# Editing a minibinder against a cyanobacterial hydrogenase maturation protease

How can a small helical protein grip a surface that is partly oily and partly charged? The site on this hydrogenase maturation protease from Cyanobacteriota combines helices bearing leucines and tyrosines with a glycine-rich loop and scattered charges, many of them acidic. A binder must cover the nonpolar surface without cutting charged groups off from water or a partner.

Target sequence: MWHEQKILVIQPGNNAESLRSGIEQVRSRFPMAQIVLLCTAQLSRMALSIVDINQVLVHCAIDETGLSGAPERLLNLIELLRVEQFEAAIVLPDENRSPYSFAYLCYLAEIPVRIGVSCEFGGGVLSQCGASLEELLERVQEAA

Starting binder, a 69-residue design with two main helices: MSRLREFFNDEEAIKLSRELKRNFDKLYERLGENPEFGEEDPELQKEMGKWMRKMRRKVREFLERRRRQ

Every structure and binding outcome here comes from computation, and none has been measured. Each trial edits the parent, meaning the best design so far, and is compared with it.

## Trial 1: M55R+L63H

As a result of M55R+L63H, predicted affinity falls sharply. In the parent's second helix, M55 lies against target L108 and L63 against target E79. The variant cannot be placed reliably, so its contacts are unknown. A charge beside a leucine is a plausible liability, although the histidine may also contribute. The parent is kept.

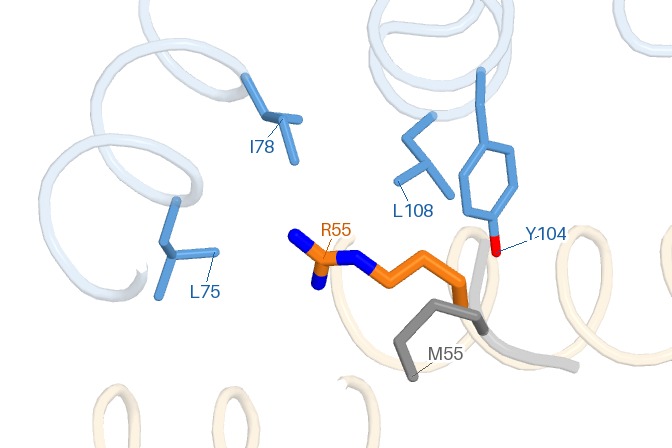
M55R, with the variant overlaid on the parent's pose, near target L75, I78, Y104 and L108; in close-ups the old side chain is gray, the new one orange and the target blue. In every panel, a dashed line is a polar contact in that particular model; the discussion ignores those that don't recur across predictions.

## Trial 2: P35R+G49Q

Relative to the parent, P35R+G49Q makes a better predicted binder. Neither original residue has a lasting target contact. R35, in the first helix, now forms a salt bridge with target E120, while Q49, in the second, grazes target Y107, G123 and G124. Binder W51 loses contact with target Y104.

The new charge pair is a likely benefit, but replacing proline and glycine could also steady the helices. Both edits are carried forward.

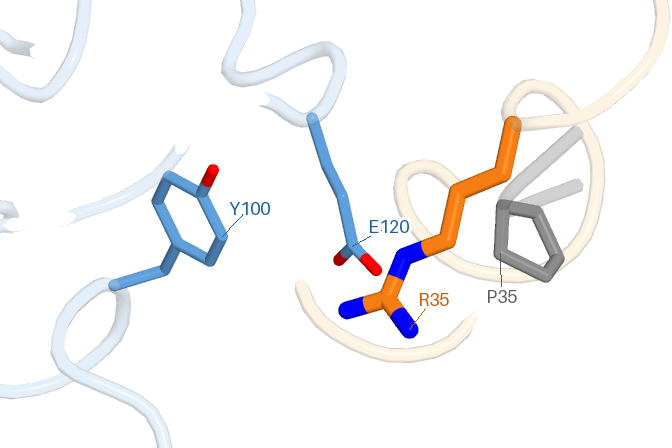
P35R with target Y100 and E120.

## Trial 3: K21Q+Q45R

Following K21Q+Q45R, the binder is expected to bind less tightly. Position 21 only skims the target before and after, near its L74. R45 keeps the glutamine's contact with target G123 and also reaches target F121, as does binder E40. These added contacts do not explain the decline, and the edits are dropped.

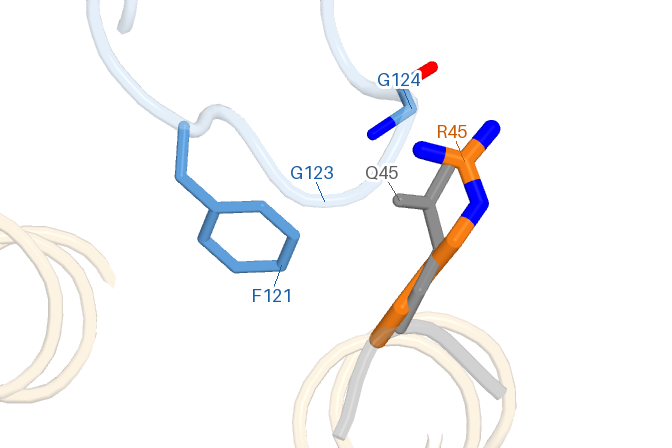
Q45R with target F121, G123 and G124.

## Trial 4: Q49I+M55K

Due to Q49I+M55K, the modelled interaction is severely undermined. I49 loses the glutamine's light contacts. Where M55 rested on target L108, K55 only brushes that residue and target Y104. Binder L20 also loses target L74 and I78.

Both charged replacements of M55 appear in much poorer variants, which suggests that this spot needs a nonpolar side chain, though neither was tried alone. The parent stands.

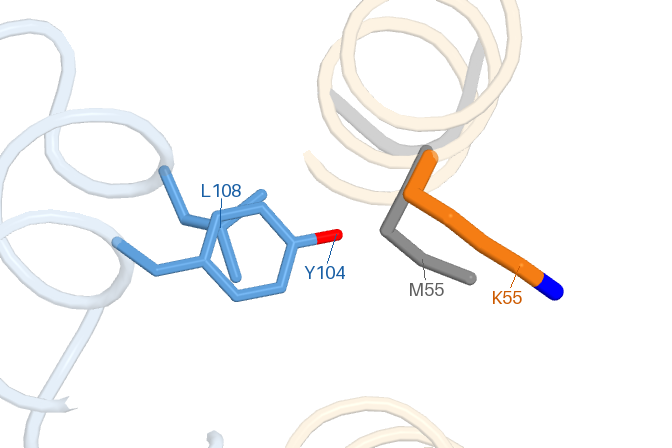
M55K with target Y104 and L108.

## Trial 5: R5E+R56H

With R5E+R56H, the predicted hold on the target is about the same. Loop position 5 makes no steady contact in either form. H56 covers target Y107, L108 and E110 as the arginine does, exchanging a hydrogen bond to Y107 for one to E110. Preserved packing and a substitute polar contact may explain the tolerance. Neither edit is adopted.

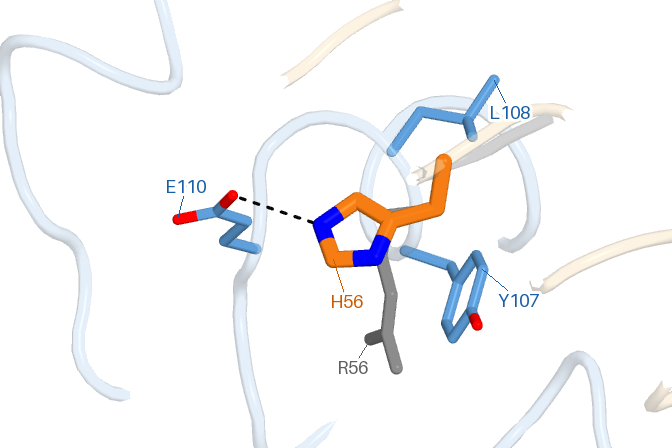
R56H with target Y107, L108 and E110.

## Trial 6: R35H+R56W

As a result of R35H+R56W, computed affinity drops steeply. The edits remove the arginine paired with target E120 and the one bonded to target Y107, and no dependable binding arrangement emerges. Histidine is shorter than arginine and mostly neutral, so it is a poor substitute in a salt bridge. Tryptophan may be too bulky at a position that accepts histidine. The parent is unchanged.

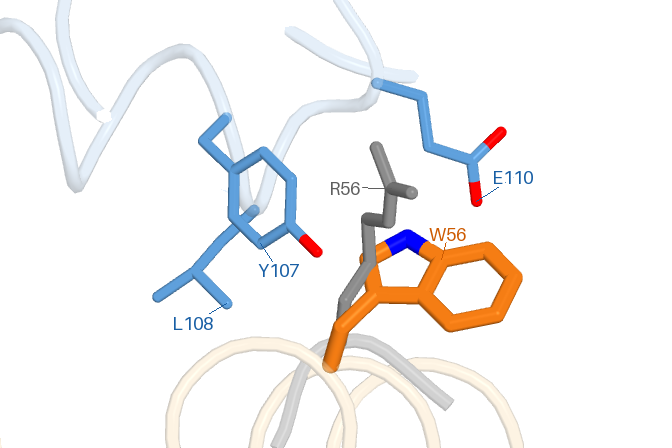
R56W with target Y107, L108 and E110.

## Trial 7: L27V+E39I

Relative to the parent, L27V+E39I gives a poorer predicted binder. V27 still meets target Y104, but I39, in the connecting loop, loses the glutamate's faint contact with target F121. The binder also loses the hydrogen bond from Y28 to target S101 and the salt bridge from R35 to target E120. The cost may therefore lie in disturbed neighbours. Both edits are discarded.

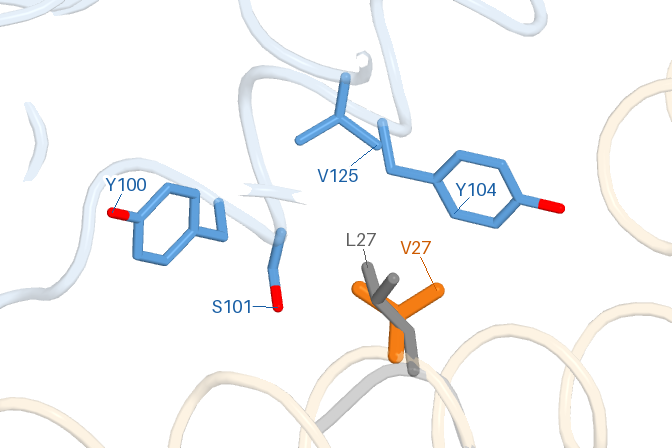
L27V with target Y100, S101, Y104 and V125.

## Trial 8: M52L+R66A

Following M52L+R66A, binding is predicted to be weaker. L52 touches the same target residues as the methionine: Y104, Y107 and V125. A66 gives up the salt bridge to target E79, which binder R67 takes over, and binder R56 no longer rests on target E110. Branched leucine may fit less well than flexible methionine, but the alanine could equally be responsible. The parent remains.

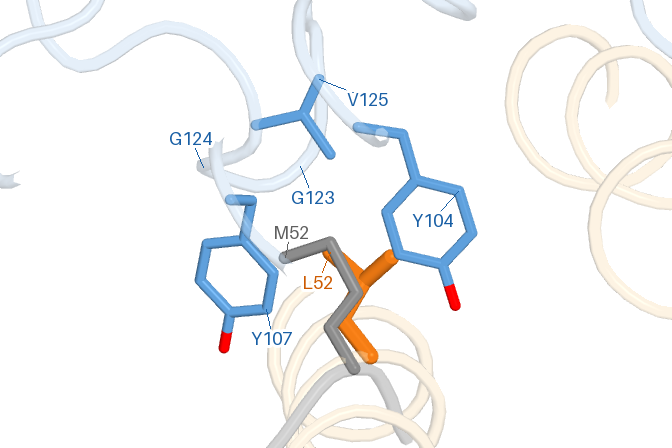
M52L with target Y104, Y107, G123, G124 and V125.

## Trial 9: Y28L+R60E

Due to Y28L+R60E, the predicted interaction is weakened. L28 lies against target Y100 and S101 but cannot make the tyrosine's hydrogen bond to S101. At position 60, a salt bridge with target E110 gives way to neighbouring negative charges, which probably repel. Binder E64 also loses its bridge to target R82. Neither edit is kept.

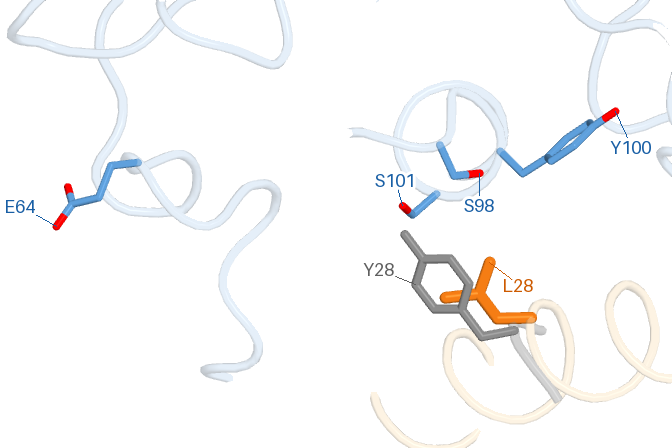
Y28L with target E64, S98, Y100 and S101.

## Trial 10: D25T+R35Y

With D25T+R35Y, the modelled hold is looser. Position 25 has no steady target contact before or after. Y35 loses the arginine's packing and charge pairing with target E120, and binder R66 loses its bridge to target E79. Together with trials 2 and 6, this points toward a long, positive side chain at position 35. The parent is retained.

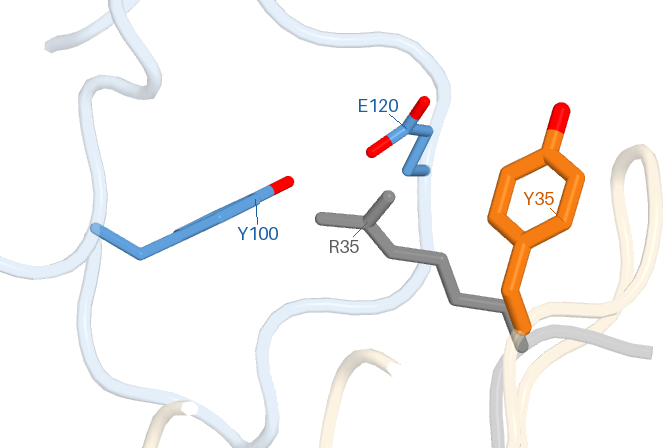
R35Y with target Y100 and E120.

## Trial 11: L16F+L20A

As a result of L16F+L20A, predicted affinity decreases greatly. In the first helix, F16 keeps the leucine's contact with target L75. L20, however, nestles against target L74, L75 and I78, whereas A20 hardly reaches L74. Binder F24 also loses target L74 and L105. The small alanine probably leaves a gap in the hydrophobic cluster. The edits are dropped.

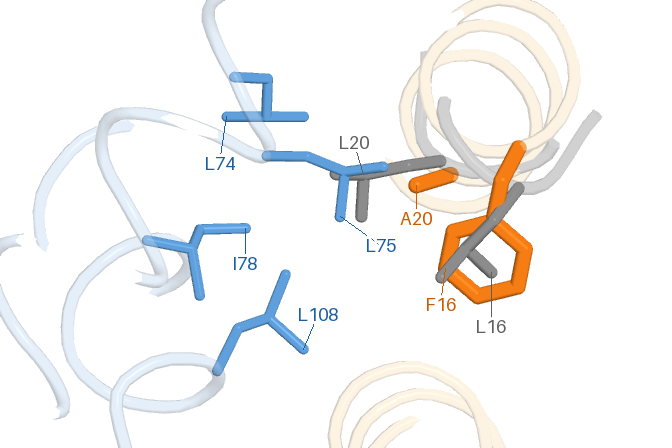
L20A and L16F with target L74, L75, I78 and L108.

## Trial 12: L20D+F62M

Relative to the parent, L20D+F62M yields a far poorer predicted binder. M62 still touches target L75, as the phenylalanine does, but D20 has no lasting contact. The binder shifts position, separating its L16 from target L75 and breaking the hydrogen bond between its N23 and target Y104. Like alanine, aspartate cannot supply leucine's nonpolar bulk, and burying its charge would be costly. The parent stays.

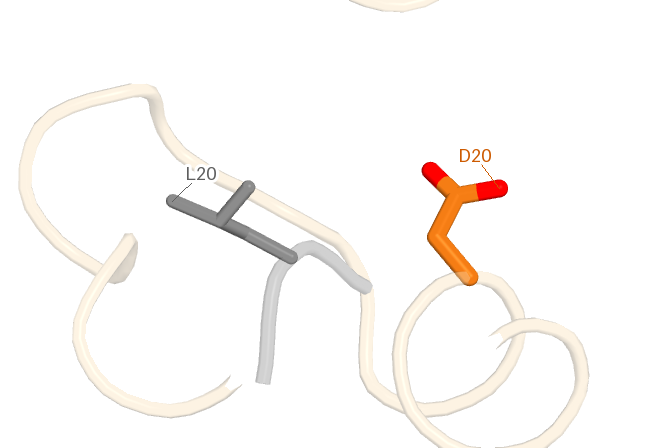
L20D, with the parent overlaid on the variant's pose and no target residue near enough to draw.

## Trial 13: K21H+F24H

Following K21H+F24H, the binder is expected to hold the target less tightly. H21 replaces the lysine's glancing contacts with packing on target S68 and P71 and a hydrogen bond to the backbone of target L67. H24 keeps target Y104 and bonds to target S101, but loses the phenylalanine's contacts with target L74, L105 and L108. The new hydrogen bonds apparently do not repay the lost nonpolar packing. Neither edit is adopted.

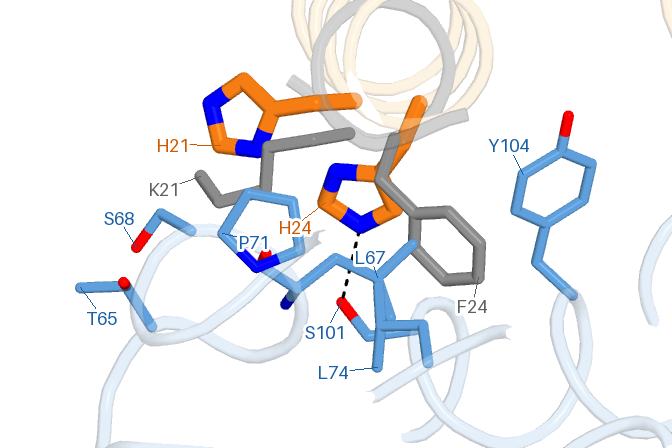
F24H and K21H with target L67, S68, P71, L74, S101 and Y104.

## Trial 14: F24L+M52Q

Due to F24L+M52Q, the computed interaction is weakened. L24 retains target L74, S101 and Y104 but falls short of L105 and L108. Q52 keeps target Y104 and V125 while trading Y107 for G123. Both replacements of F24 miss the same leucines, suggesting that its large ring matters, although the polar glutamine may share the cost. The parent is kept.

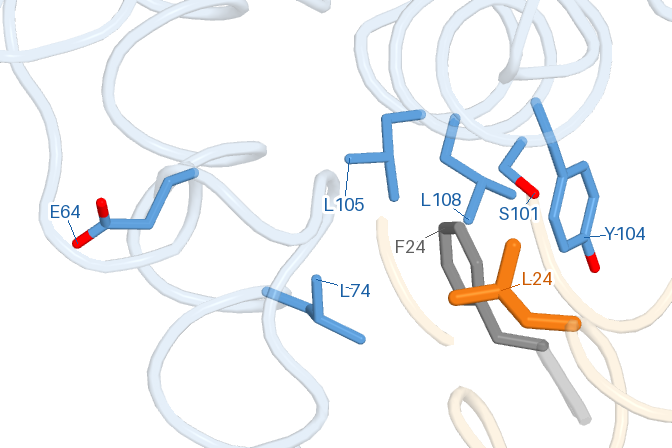
F24L with target L74, S101, Y104, L105 and L108.

## Trial 15: F8K+N34M

With F8K+N34M, the predicted hold is tighter. Loop position 8 has no steady contact in either the parent or the variant. N34 touches only target F121, whereas M34 extends across F121, G122 and G123. Binder E39 also settles against target F121, while binder M48 loses target G123.

A flexible nonpolar chain plausibly suits this loop, where glycines leave the backbone accessible. Lysine may also help by replacing a phenylalanine that has no steady partner on the target. Both edits are carried forward.

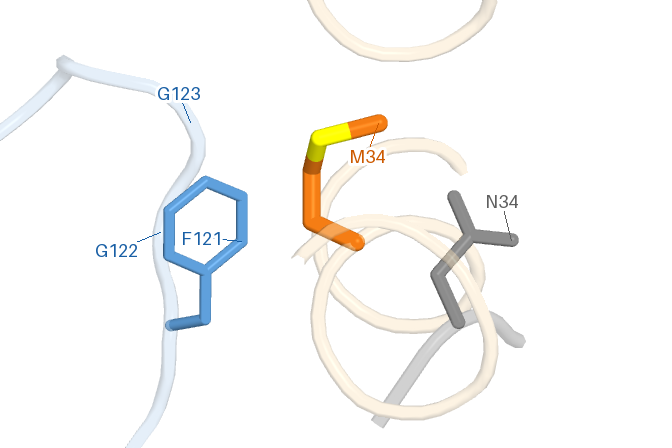
N34M with target F121, G122 and G123.

## Trial 16: Y28N+M52F

As a result of Y28N+M52F, predicted affinity declines. N28 preserves the hydrogen bond to target S101, and F52 still meets target Y104, Y107 and V125. Nearby, binder L31 loses target G122 and binder E39 loses target F121. The rigid ring may unsettle packing along the loop, though the smaller asparagine could also matter. The parent stands.

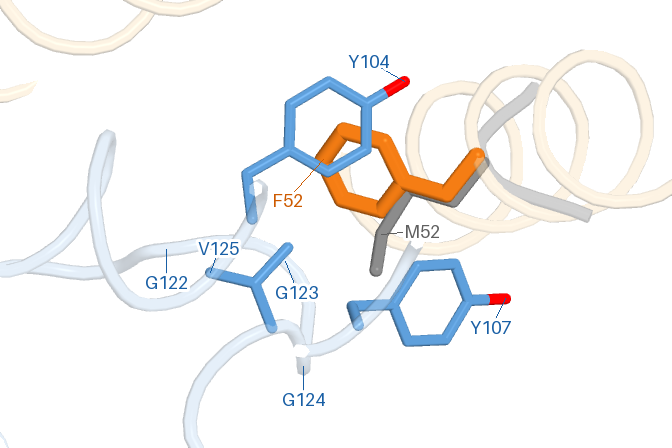
M52F with target Y104, Y107, G122, G123, G124 and V125.

## The resulting design

The best design comes from trial 15 and carries F8K+N34M+P35R+G49Q. Its interface is modelled with confidence, and it is predicted to bind far better than the starting design.

Final sequence: MSRLREFKNDEEAIKLSRELKRNFDKLYERLGEMREFGEEDPELQKEMQKWMRKMRRKVREFLERRRRQ

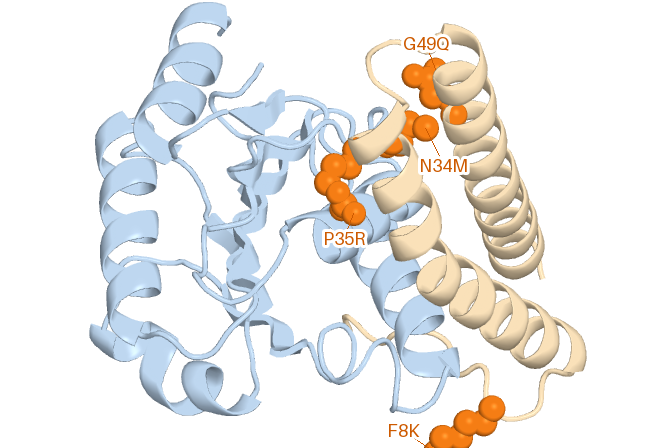
The final complex, with the target pale blue, the binder pale orange and side chains that differ from the start as orange spheres.

## What this target wants from a binder

Because edits came in pairs, preferences at single positions are inferences. The predictions favor a well-filled nonpolar centre: binder L20 against target L74, L75 and I78, binder F24 against target L74, Y104, L105 and L108, and binder M55 on target L108. They also favor flexible methionines at binder position 52, beside target Y104, Y107 and V125, and at position 34, along target F121 to G123.

Around that centre, they favor arginines at binder positions 35 and 60, paired with target E120 and E110, and tyrosine at 28, bonded to target S101. Position 56 accepts arginine or histidine.

The changes to avoid, according to the predictions, are small or charged residues at 20, smaller or polar ones at 24, positive charge at 55, loss of the arginine at 35 and an acid facing target E110. Extra hydrogen bonds are unlikely to make up for a poorly filled hydrophobic centre.